# A nanobody against a TlpA family protein disulfide reductase

The target was a TlpA family protein disulfide reductase from Verrucomicrobiaceae.

Target sequence: MKKALFVCALLALPGLGLAKDKKEETAVPSASVDQVRWGTPANEAAFDKDQLKGKVVVVEQWGVHCAPCIASLPNLAKMAKTYEKSGLVIVGLESQNGSKEEITKLINDARVKYPIQSGGSVPVSSSGIPHALVFGADGKLTWHGNPHDEDFEKEVKKALREAKAGAKTESKL

Starting nanobody, numbered sequentially rather than by an antibody scheme: QVQLVETGGGLVQPGGSLRLSCTASGFDSPNAWMTWYRQAPGKQRELVAVISSDGKITNYTDSVRGRFTISRDNTKNMVYLQMNSLKPEDTAVYYCNVDYRSSWGQGTQVTVSS

A model of the two together, with the target as the first chain:
């Protein structure tokens, strides 16, 4: 006759006292631009994923019904223009099933000239949009977060400086 | 150099209305996108509303949608925030901004209290 042994005793749960710091662990995940699943073109800007090699790439997830996303568009357009000759490429992934008309109206008024895609996905989760990923010229993720974060443009500029330094080293080889 | 001046704040009862104004000066781009932010005590500054350069595109954070209306008059370089059905949680300093990149003004205090 087996008895079910209720070992209630001794869930000494000191391990549950391992409350982690609430804002901990912000290490940048290991990811590559090659892991991005590109969507379909939503504007006339030329896009060729094979032309991204050696570029600093920003992939920005946004949506036509997202007020903070929409508010980011003019700054992203300005950054894309300002840093184009420095090797920056920005690609937007519209993720709220916006119609071509909705997307076109928003990006034209914001003067976006960089590629916009419908759909697609990125290799790193976020709690919401807008969500930007910065890939260095070597294709490795260097930062991700909200593009309204003051660190966003700082991290883009950092990636561009590192790309310039790496290009000089490569040309010596 | 962009200078931003927010006015129209004040003390109002719940359910009341206020209209905020933003005057922008010292910038060369007459067609900039404009935003309203707010910052409650001890909280991060948050986006409230955005308006495109020609005023035809507007959007709002969910907590104010249907109660607040952003508008602009480009002939006067003015942006407005009409705030209706005000709630205690709308209590904050309100700031306008241009293209997210300009310096912040001093803001205007909105207090919603019984």
């Amino acid at each position: 006759m087996k008895k079910a042994l209720f070992v209630c005793a001794l869930l000494a749960l000191p391990g549950l006292g391992l409350a982690k710091d609430k804002k901990e662990e912000t290490a940048v995940p290991s990811a590559s631009v090659d892991q991005v699943r590109w969507g379909t073109p939503a504007n006339e800007a030329a896009f060729d994923k094979d032309q991204l090699k050696g570029k600093v790439v920003v992939v920005e997830q946004w949506g036509v019904h997202c007020a903070p996303c929409i508010a980011s568009l003019p700054n992203l357009a300005k950054m894309a223009k300002t840093y184009e000759k420095s090797g920056l490429v920005i690609v937007g992934l519209e993720s709220q099933n916006g119609s071509k008309e909705e997307i076109t109206k928003l990006i034209n008024d914001a003067r976006v000239k960089y590629p916009i895609q419908s759909g697609g996905s990125v290799p790193v989760s976020s709690s919401g949009i807008p969500h930007a990923l910065v890939f260095g010229a070597d294709g490795k993720l260097t930062w991700h977060g909200n593009p309204h974060d003051e660190d966003f443009e700082k991290e883009v500029k950092k990636a561009l400086r590192e790309a310039k330094a790496g290009a000089k080293t490569e040309s010596k080889l | 150099q962009v200078q931003l001046v927010e006015t129209g704040g004040g003390l109002v009862q719940p359910g009341g209305s206020l209209r905020l104004s933003c005057t922008a000066s010292g910038f060369d781009s007459p067609n900039a996108w404009m935003t309203w932010y707010r910052q409650a005590p001890g909280k991060q500054r948050e986006l409230v509303a955005v308006i495109s350069s020609d005023g035809k595109i507007t959007n709002y954070t969910d907590s104010v949608r249907g109660r607040f209306t952003i508008s602009r008059d480009n002939t006067k370089n003015m942006v407005y925030l009409q705030m209706n059905s005000l709630k205690p949680e709308d209590t904050a300093v309100y700031y306008c901004n241009v293209d997210y990149r300009s310096s912040w003004g001093q803001g205007t205090q909105v207090t919603v209290s019984s």

All structures and binding changes described here were predicted by computer, and none was measured in an experiment.

## Position 101 in CDR3

The first step, R101N, was predicted to weaken binding. The nanobody's Arg101 had formed a hydrogen bond with the target's Asn75, and with asparagine in its place the complex could not be modelled reliably. Asparagine can also make hydrogen bonds, but it lacks arginine's reach and charge. The starting sequence remained the working design.

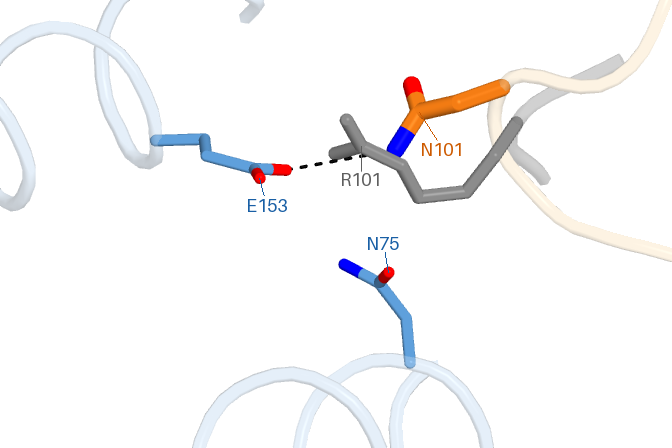
R101N is shown near the target's Asn75 and Glu153, with the old side chain gray, the new one orange and target residues blue. Dashes in these pictures mark polar contacts in a single prediction; a bond that most other predictions lack is treated as absent in the text.

R101S, in the second step, was predicted to impair binding and was dropped. Serine offered only a hydroxyl close to the backbone, and the nanobody's position on the target again became uncertain.

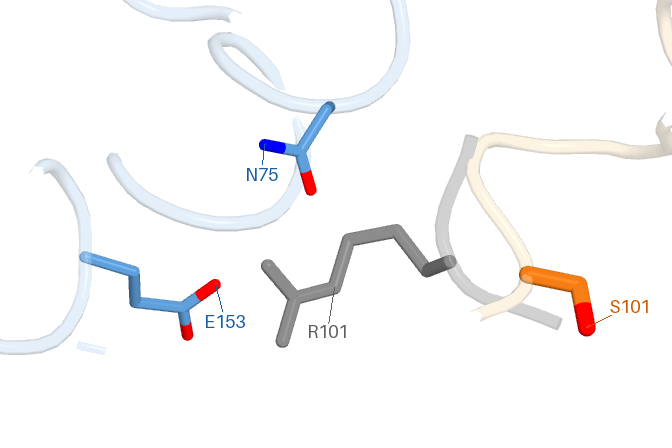
R101S is shown with the target's Asn75 and Glu153.

The third step made R101T, which was predicted to weaken binding as well. Threonine's extra methyl group did not restore a dependable binding mode, and Arg101 stayed. The shared result of these short, neutral replacements suggested that the starting interface relied on the arginine, perhaps for its bond to the target's Asn75.

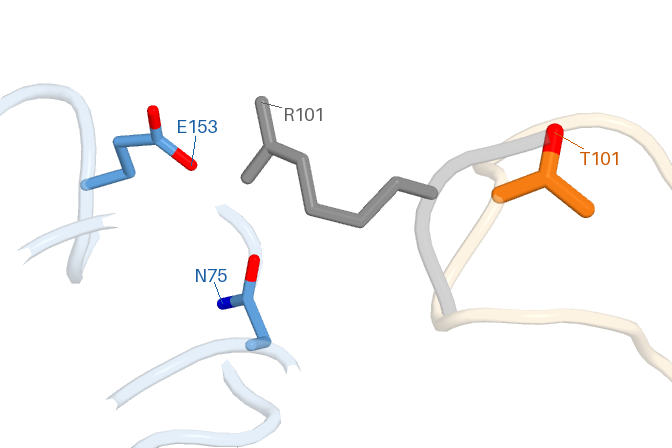
R101T appears beside the target's Asn75 and Glu153.

## CDR1 and CDR2

With N31T, the fourth step left predicted binding essentially unchanged. Neither asparagine nor threonine at this CDR1 position made lasting contact with the target, so there was little to gain or lose. The edit was not kept.

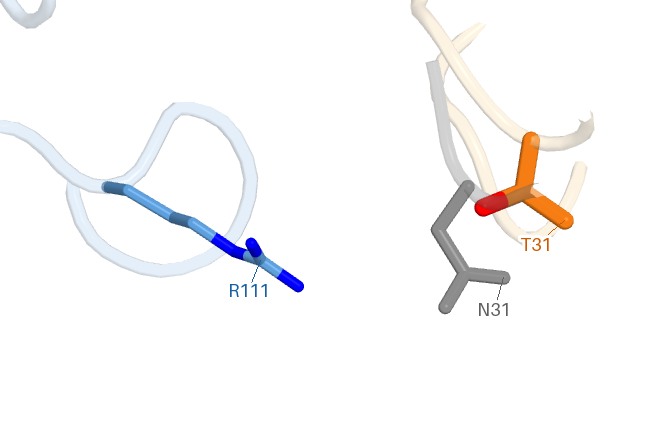
N31T is shown with the target's Arg111.

I57P, the fifth step, was predicted to impair binding severely. Ile57 in CDR2 had rested against Lys105, Leu106 and Asp109 on a target helix, and the proline variant gave no trustworthy complex. Proline has less nonpolar reach than isoleucine, lacks a backbone NH and restricts the chain, so it may have both removed packing and distorted CDR2. Ile57 was retained.

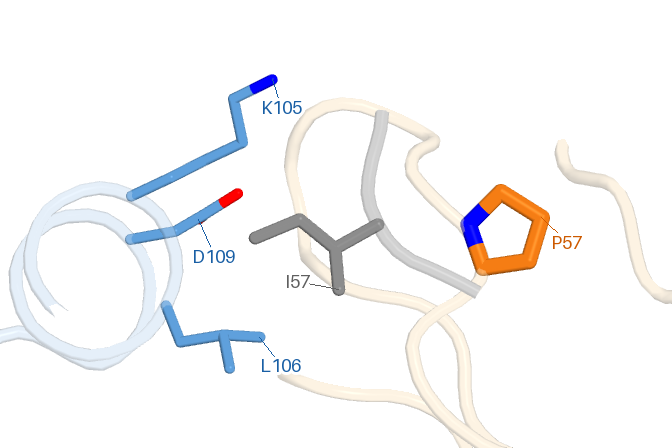
I57P, with the variant superimposed on the earlier design's pose, is shown against the target's Lys105, Leu106 and Asp109.

## The CDR3 loop

The sixth step combined Y100N/S102Y and was predicted to strengthen binding. The nanobody's Tyr100 had lain against the target's Ser72 and His148, whereas Asn100 only grazed His148. At position 102, neither serine nor tyrosine held a consistent contact. These contacts did not explain the gain, and neither edit could be credited alone. The pair entered the working design.

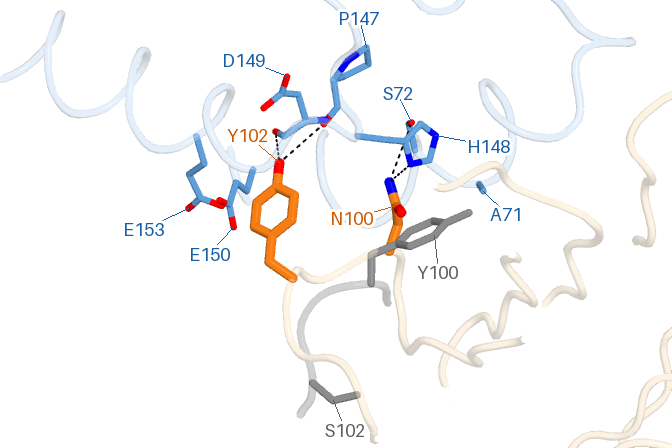
Y100N/S102Y is shown among the target's Ala71, Ser72, Pro147, His148, Asp149, Glu150 and Glu153.

In the seventh step, R101N on this new background was predicted to improve binding greatly. Arg101 had packed and hydrogen-bonded against the target's Asn75, but it also lay near the target's Lys78, another positive charge. Asn101 made no persistent contact, and its neighbors took over: Asp99 bonded to the backbone of Asn75, and Asn100 settled against that residue.

Removing the arginine plausibly relieved repulsion and let the loop seat differently. The edit was kept. Its opposite effect in the first step showed how much it depended on the residues flanking it.

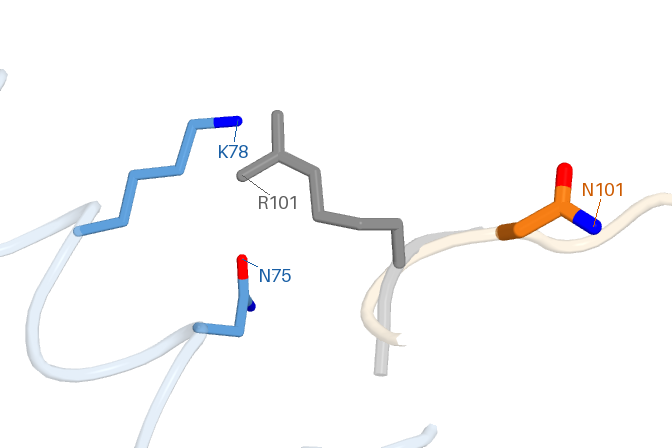
R101N is shown with the target's Asn75 and Lys78.

## The face against the target's Ala67 and Ala71

V50Q/Y102N, the eighth step, was predicted to weaken binding sharply. Val50 in CDR2 had covered the target's Ala67 and Ala71, and the nanobody's Tyr102 had by now come to rest on the target's Glu150. The variant could not be placed with confidence and was discarded. Glutamine's polar amide would find little to bond with among alanine methyl groups, and asparagine lacks tyrosine's broad ring, so either edit could have been responsible.

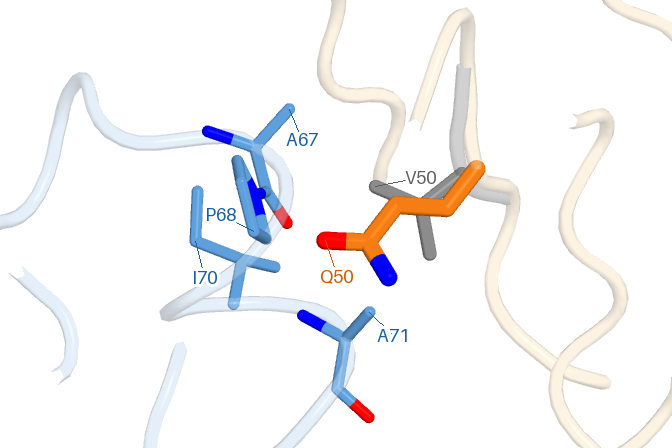
V50Q, with the variant overlaid on the earlier design's pose, is shown by the target's Ala67, Pro68, Ile70 and Ala71.

The ninth step introduced D99P, which was predicted to improve binding. Asp99 in CDR3 had touched the target's Asn75 and bonded to its backbone, while Pro99 packed against the target's Ala71 instead. Further along the loop, Asn100 gained a hydrogen bond to the backbone of the target's Pro147. Tyr102 gained one to the backbone of His148, along with contact with Asp149.

Proline's nonpolar ring suited the alanine, and its rigidity may have held CDR3 in a shape that fitted this target loop. It joined the working design.

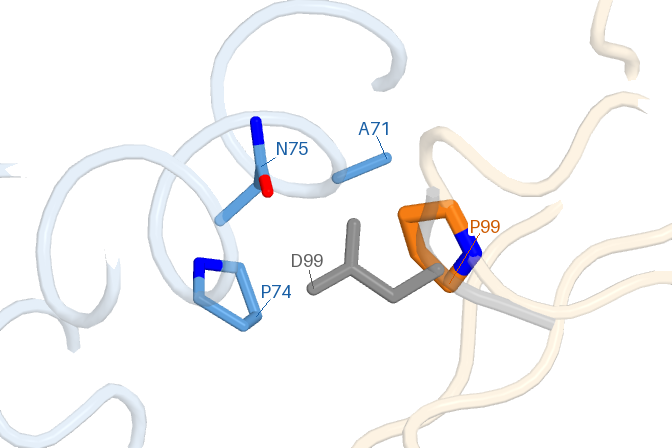
D99P is shown with the target's Ala71, Pro74 and Asn75.

The tenth step, V50M/N59V/Y102K, was predicted to impair binding heavily. It replaced Val50 over the target's Ala67 and Ala71, Asn59 over Ala67 and Ile70, and Tyr102 along His148, Asp149 and Glu150. No reliable arrangement emerged, even though valine might have suited the nonpolar patch and lysine the acidic loop. Methionine may have crowded the helix, or the tyrosine may have been missed, but the causes could not be separated. None of the edits was kept.

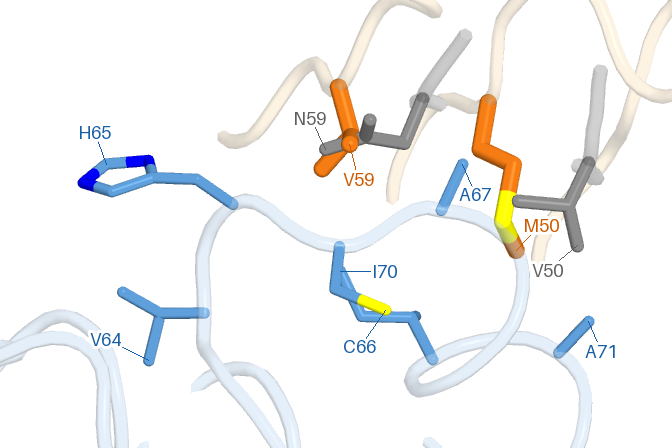
N59V and V50M are shown near the target's Val64, His65, Cys66, Ala67, Ile70 and Ala71.

## Contacts around the target's Asp109 and His148

K56S, in the eleventh step, made no appreciable difference to predicted binding. Lys56 in CDR2 had only brushed the target's Lys105, whereas Ser56 hydrogen-bonded to the target's Asp109. A bond at an exposed edge competes with water, which may be why it added so little. The working design kept Lys56.

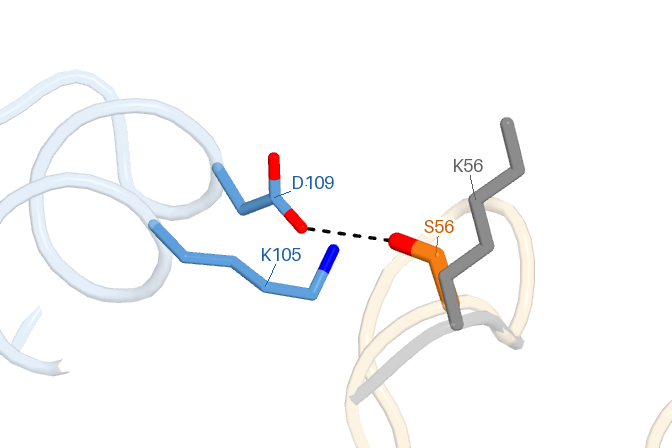
K56S is shown with the target's Lys105 and Asp109.

The twelfth step made N100W, and predicted binding stayed about level. Like Asn100, Trp100 touched the target's Asn75 and bonded to the backbone of Pro147. It also spread over the target's Leu76, Met79, Pro147, His148, Phe152 and Glu153. The site evidently had room for a large ring, but the extra packing brought no clear benefit, and Asn100 stayed.

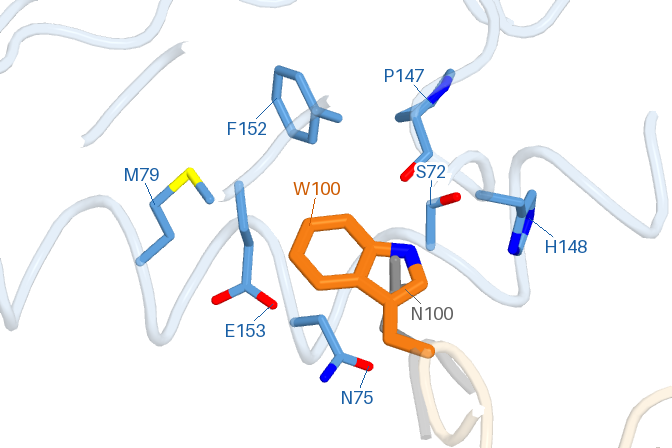
N100W is shown among the target's Ser72, Asn75, Met79, Pro147, His148, Phe152 and Glu153.

P30S/N100Q/Y102R, the thirteenth step, was predicted to weaken binding greatly. Position 30 in CDR1 had no regular contact before or after. Gln100 still touched the target's Asn75 but lost the bond to the Pro147 backbone. Arg102 kept the bond to the backbone of the target's His148 and the contact with Glu150, but no longer packed on Asp149. A looser hold on this target loop was a plausible cause, although losing Pro30 could also have altered CDR1. The variant was set aside.

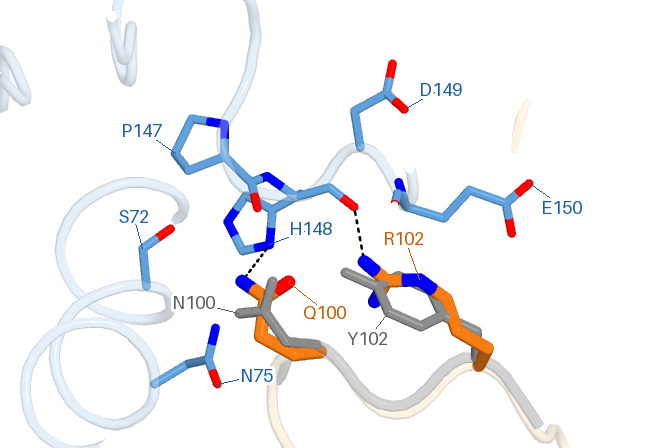
Y102R and N100Q are shown with the target's Ser72, Asn75, Pro147, His148, Asp149 and Glu150.

The fourteenth step paired W33Y/P99L, with little net effect on predicted binding. Trp33 in CDR1 had packed on the target's Ile70, Pro74, Asp109 and Ala110. Tyr33 kept the nonpolar contacts and added hydrogen bonds to Asp109 and the backbone of Ala110, while the nanobody's Val50 gained contact with Ile70.

In CDR3, Leu99 lay against the target's Ser72 and His148 instead of Ala71. Asn100 lost its hold on Asn75 and Pro147, and Tyr102 lost its bond to His148. Gains in CDR1 may have offset losses in CDR3. The pair was not adopted.

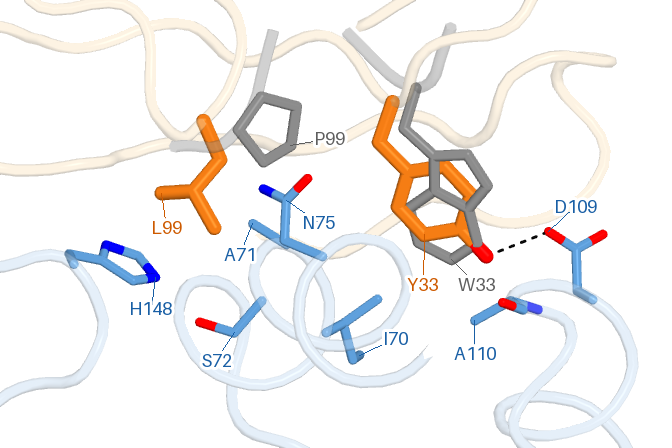
W33Y/P99L is shown with the target's Ile70, Ala71, Ser72, Asn75, Asp109, Ala110 and His148.

In the fifteenth step, S52E/N100G was predicted to impair binding substantially. Ser52 in CDR2 had just reached the target's Asp109, and Glu52 placed a negative charge beside that carboxylate. Gly100 scarcely met the target's Asn75 and no longer bonded to Pro147. Tyr102 also lost its bond to the target's His148, although the framework's Tyr37 gained one to that residue. Repulsion and a more flexible CDR3 could each have contributed, and both edits were dropped.

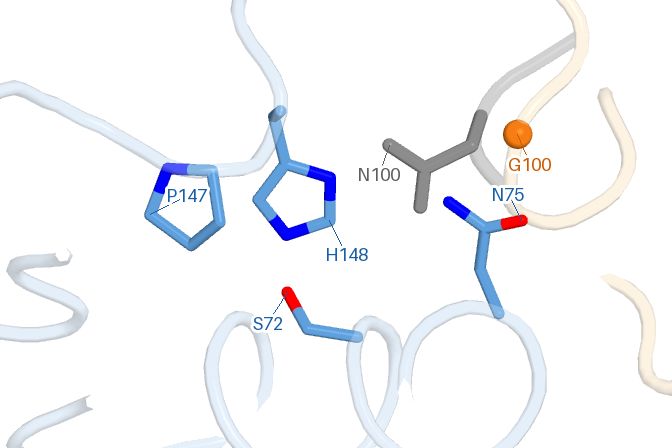
N100G is shown with the target's Ser72, Asn75, Pro147 and His148.

W33Y/S53D/K56S, the sixteenth step, was predicted to strengthen binding. Tyr33 again kept tryptophan's packing on the target's Ile70, Pro74 and Ala110 while bonding to Asp109 and the Ala110 backbone, and Val50 again reached Ile70. Ser56 traded lysine's slight contact with the target's Lys105 for a bond to Asp109. In CDR2, Ser53 had hardly touched Asp109, whereas Asp53 formed a salt bridge with the target's Arg111, despite lying near Asp109's like charge.

K56S had been neutral alone and W33Y neutral alongside P99L, so the gain could have come from the salt bridge, from Tyr33 with CDR3 undisturbed, or from the combination. All three edits were kept.

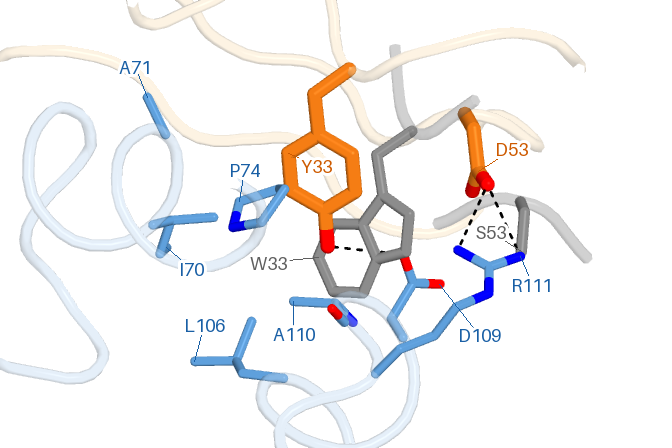
W33Y and S53D are shown with the target's Ile70, Ala71, Pro74, Leu106, Asp109, Ala110 and Arg111.

## The assembled interface

That variant was the best design overall. It carried W33Y/S53D/K56S/D99P/Y100N/R101N/S102Y, had a confidently modelled interface, and was predicted to bind far more strongly than the starting nanobody.

Final sequence: QVQLVETGGGLVQPGGSLRLSCTASGFDSPNAYMTWYRQAPGKQRELVAVISDDGSITNYTDSVRGRFTISRDNTKNMVYLQMNSLKPEDTAVYYCNVPNNYSWGQGTQVTVSS

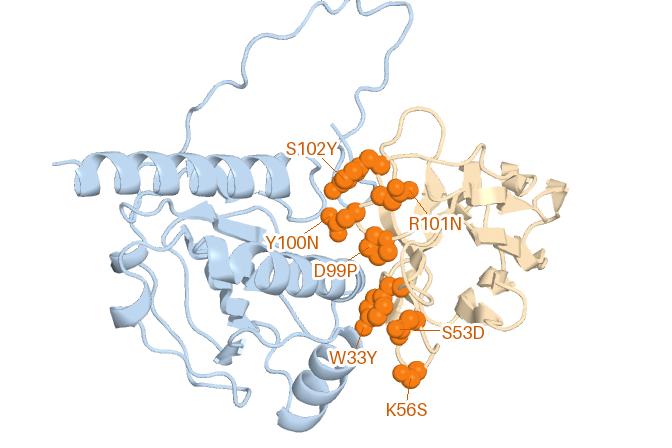
The whole final complex is shown with the target pale blue, the nanobody pale orange and the side chains that differ from the start as orange spheres.

## What the target favored in a binder

On the helical surface running from the target's Ala67 to Pro74, the predictions favored close, largely nonpolar packing, supplied by the nanobody's Tyr33, Leu47, Val50, Asn59 and Pro99. Both variants with a longer side chain at position 50 fared badly, although both also replaced Tyr102. Against the target's Lys105 and Leu106, the nonpolar Ile57 was strongly preferred to proline.

Around the target's Asp109, the favored combination offered hydroxyl donors from Tyr33 and Ser56, with Asp53 reaching the target's Arg111. An added acid with no positive partner, as with Glu52, looked like something to avoid, though it was never tried alone.

Along the target's Asn75 and its loop from Pro147 to Glu150, the predictions favored a CDR3 with rigid Pro99, and with Asn100 and Tyr102 bonding to the target's backbone. Tryptophan was tolerated at position 100, whereas variants containing glutamine or glycine there, or lacking Tyr102, were predicted to bind much more weakly. Near the target's Lys78, neutral Asn101 was preferred to arginine, but only once Asn100 and Tyr102 were in place.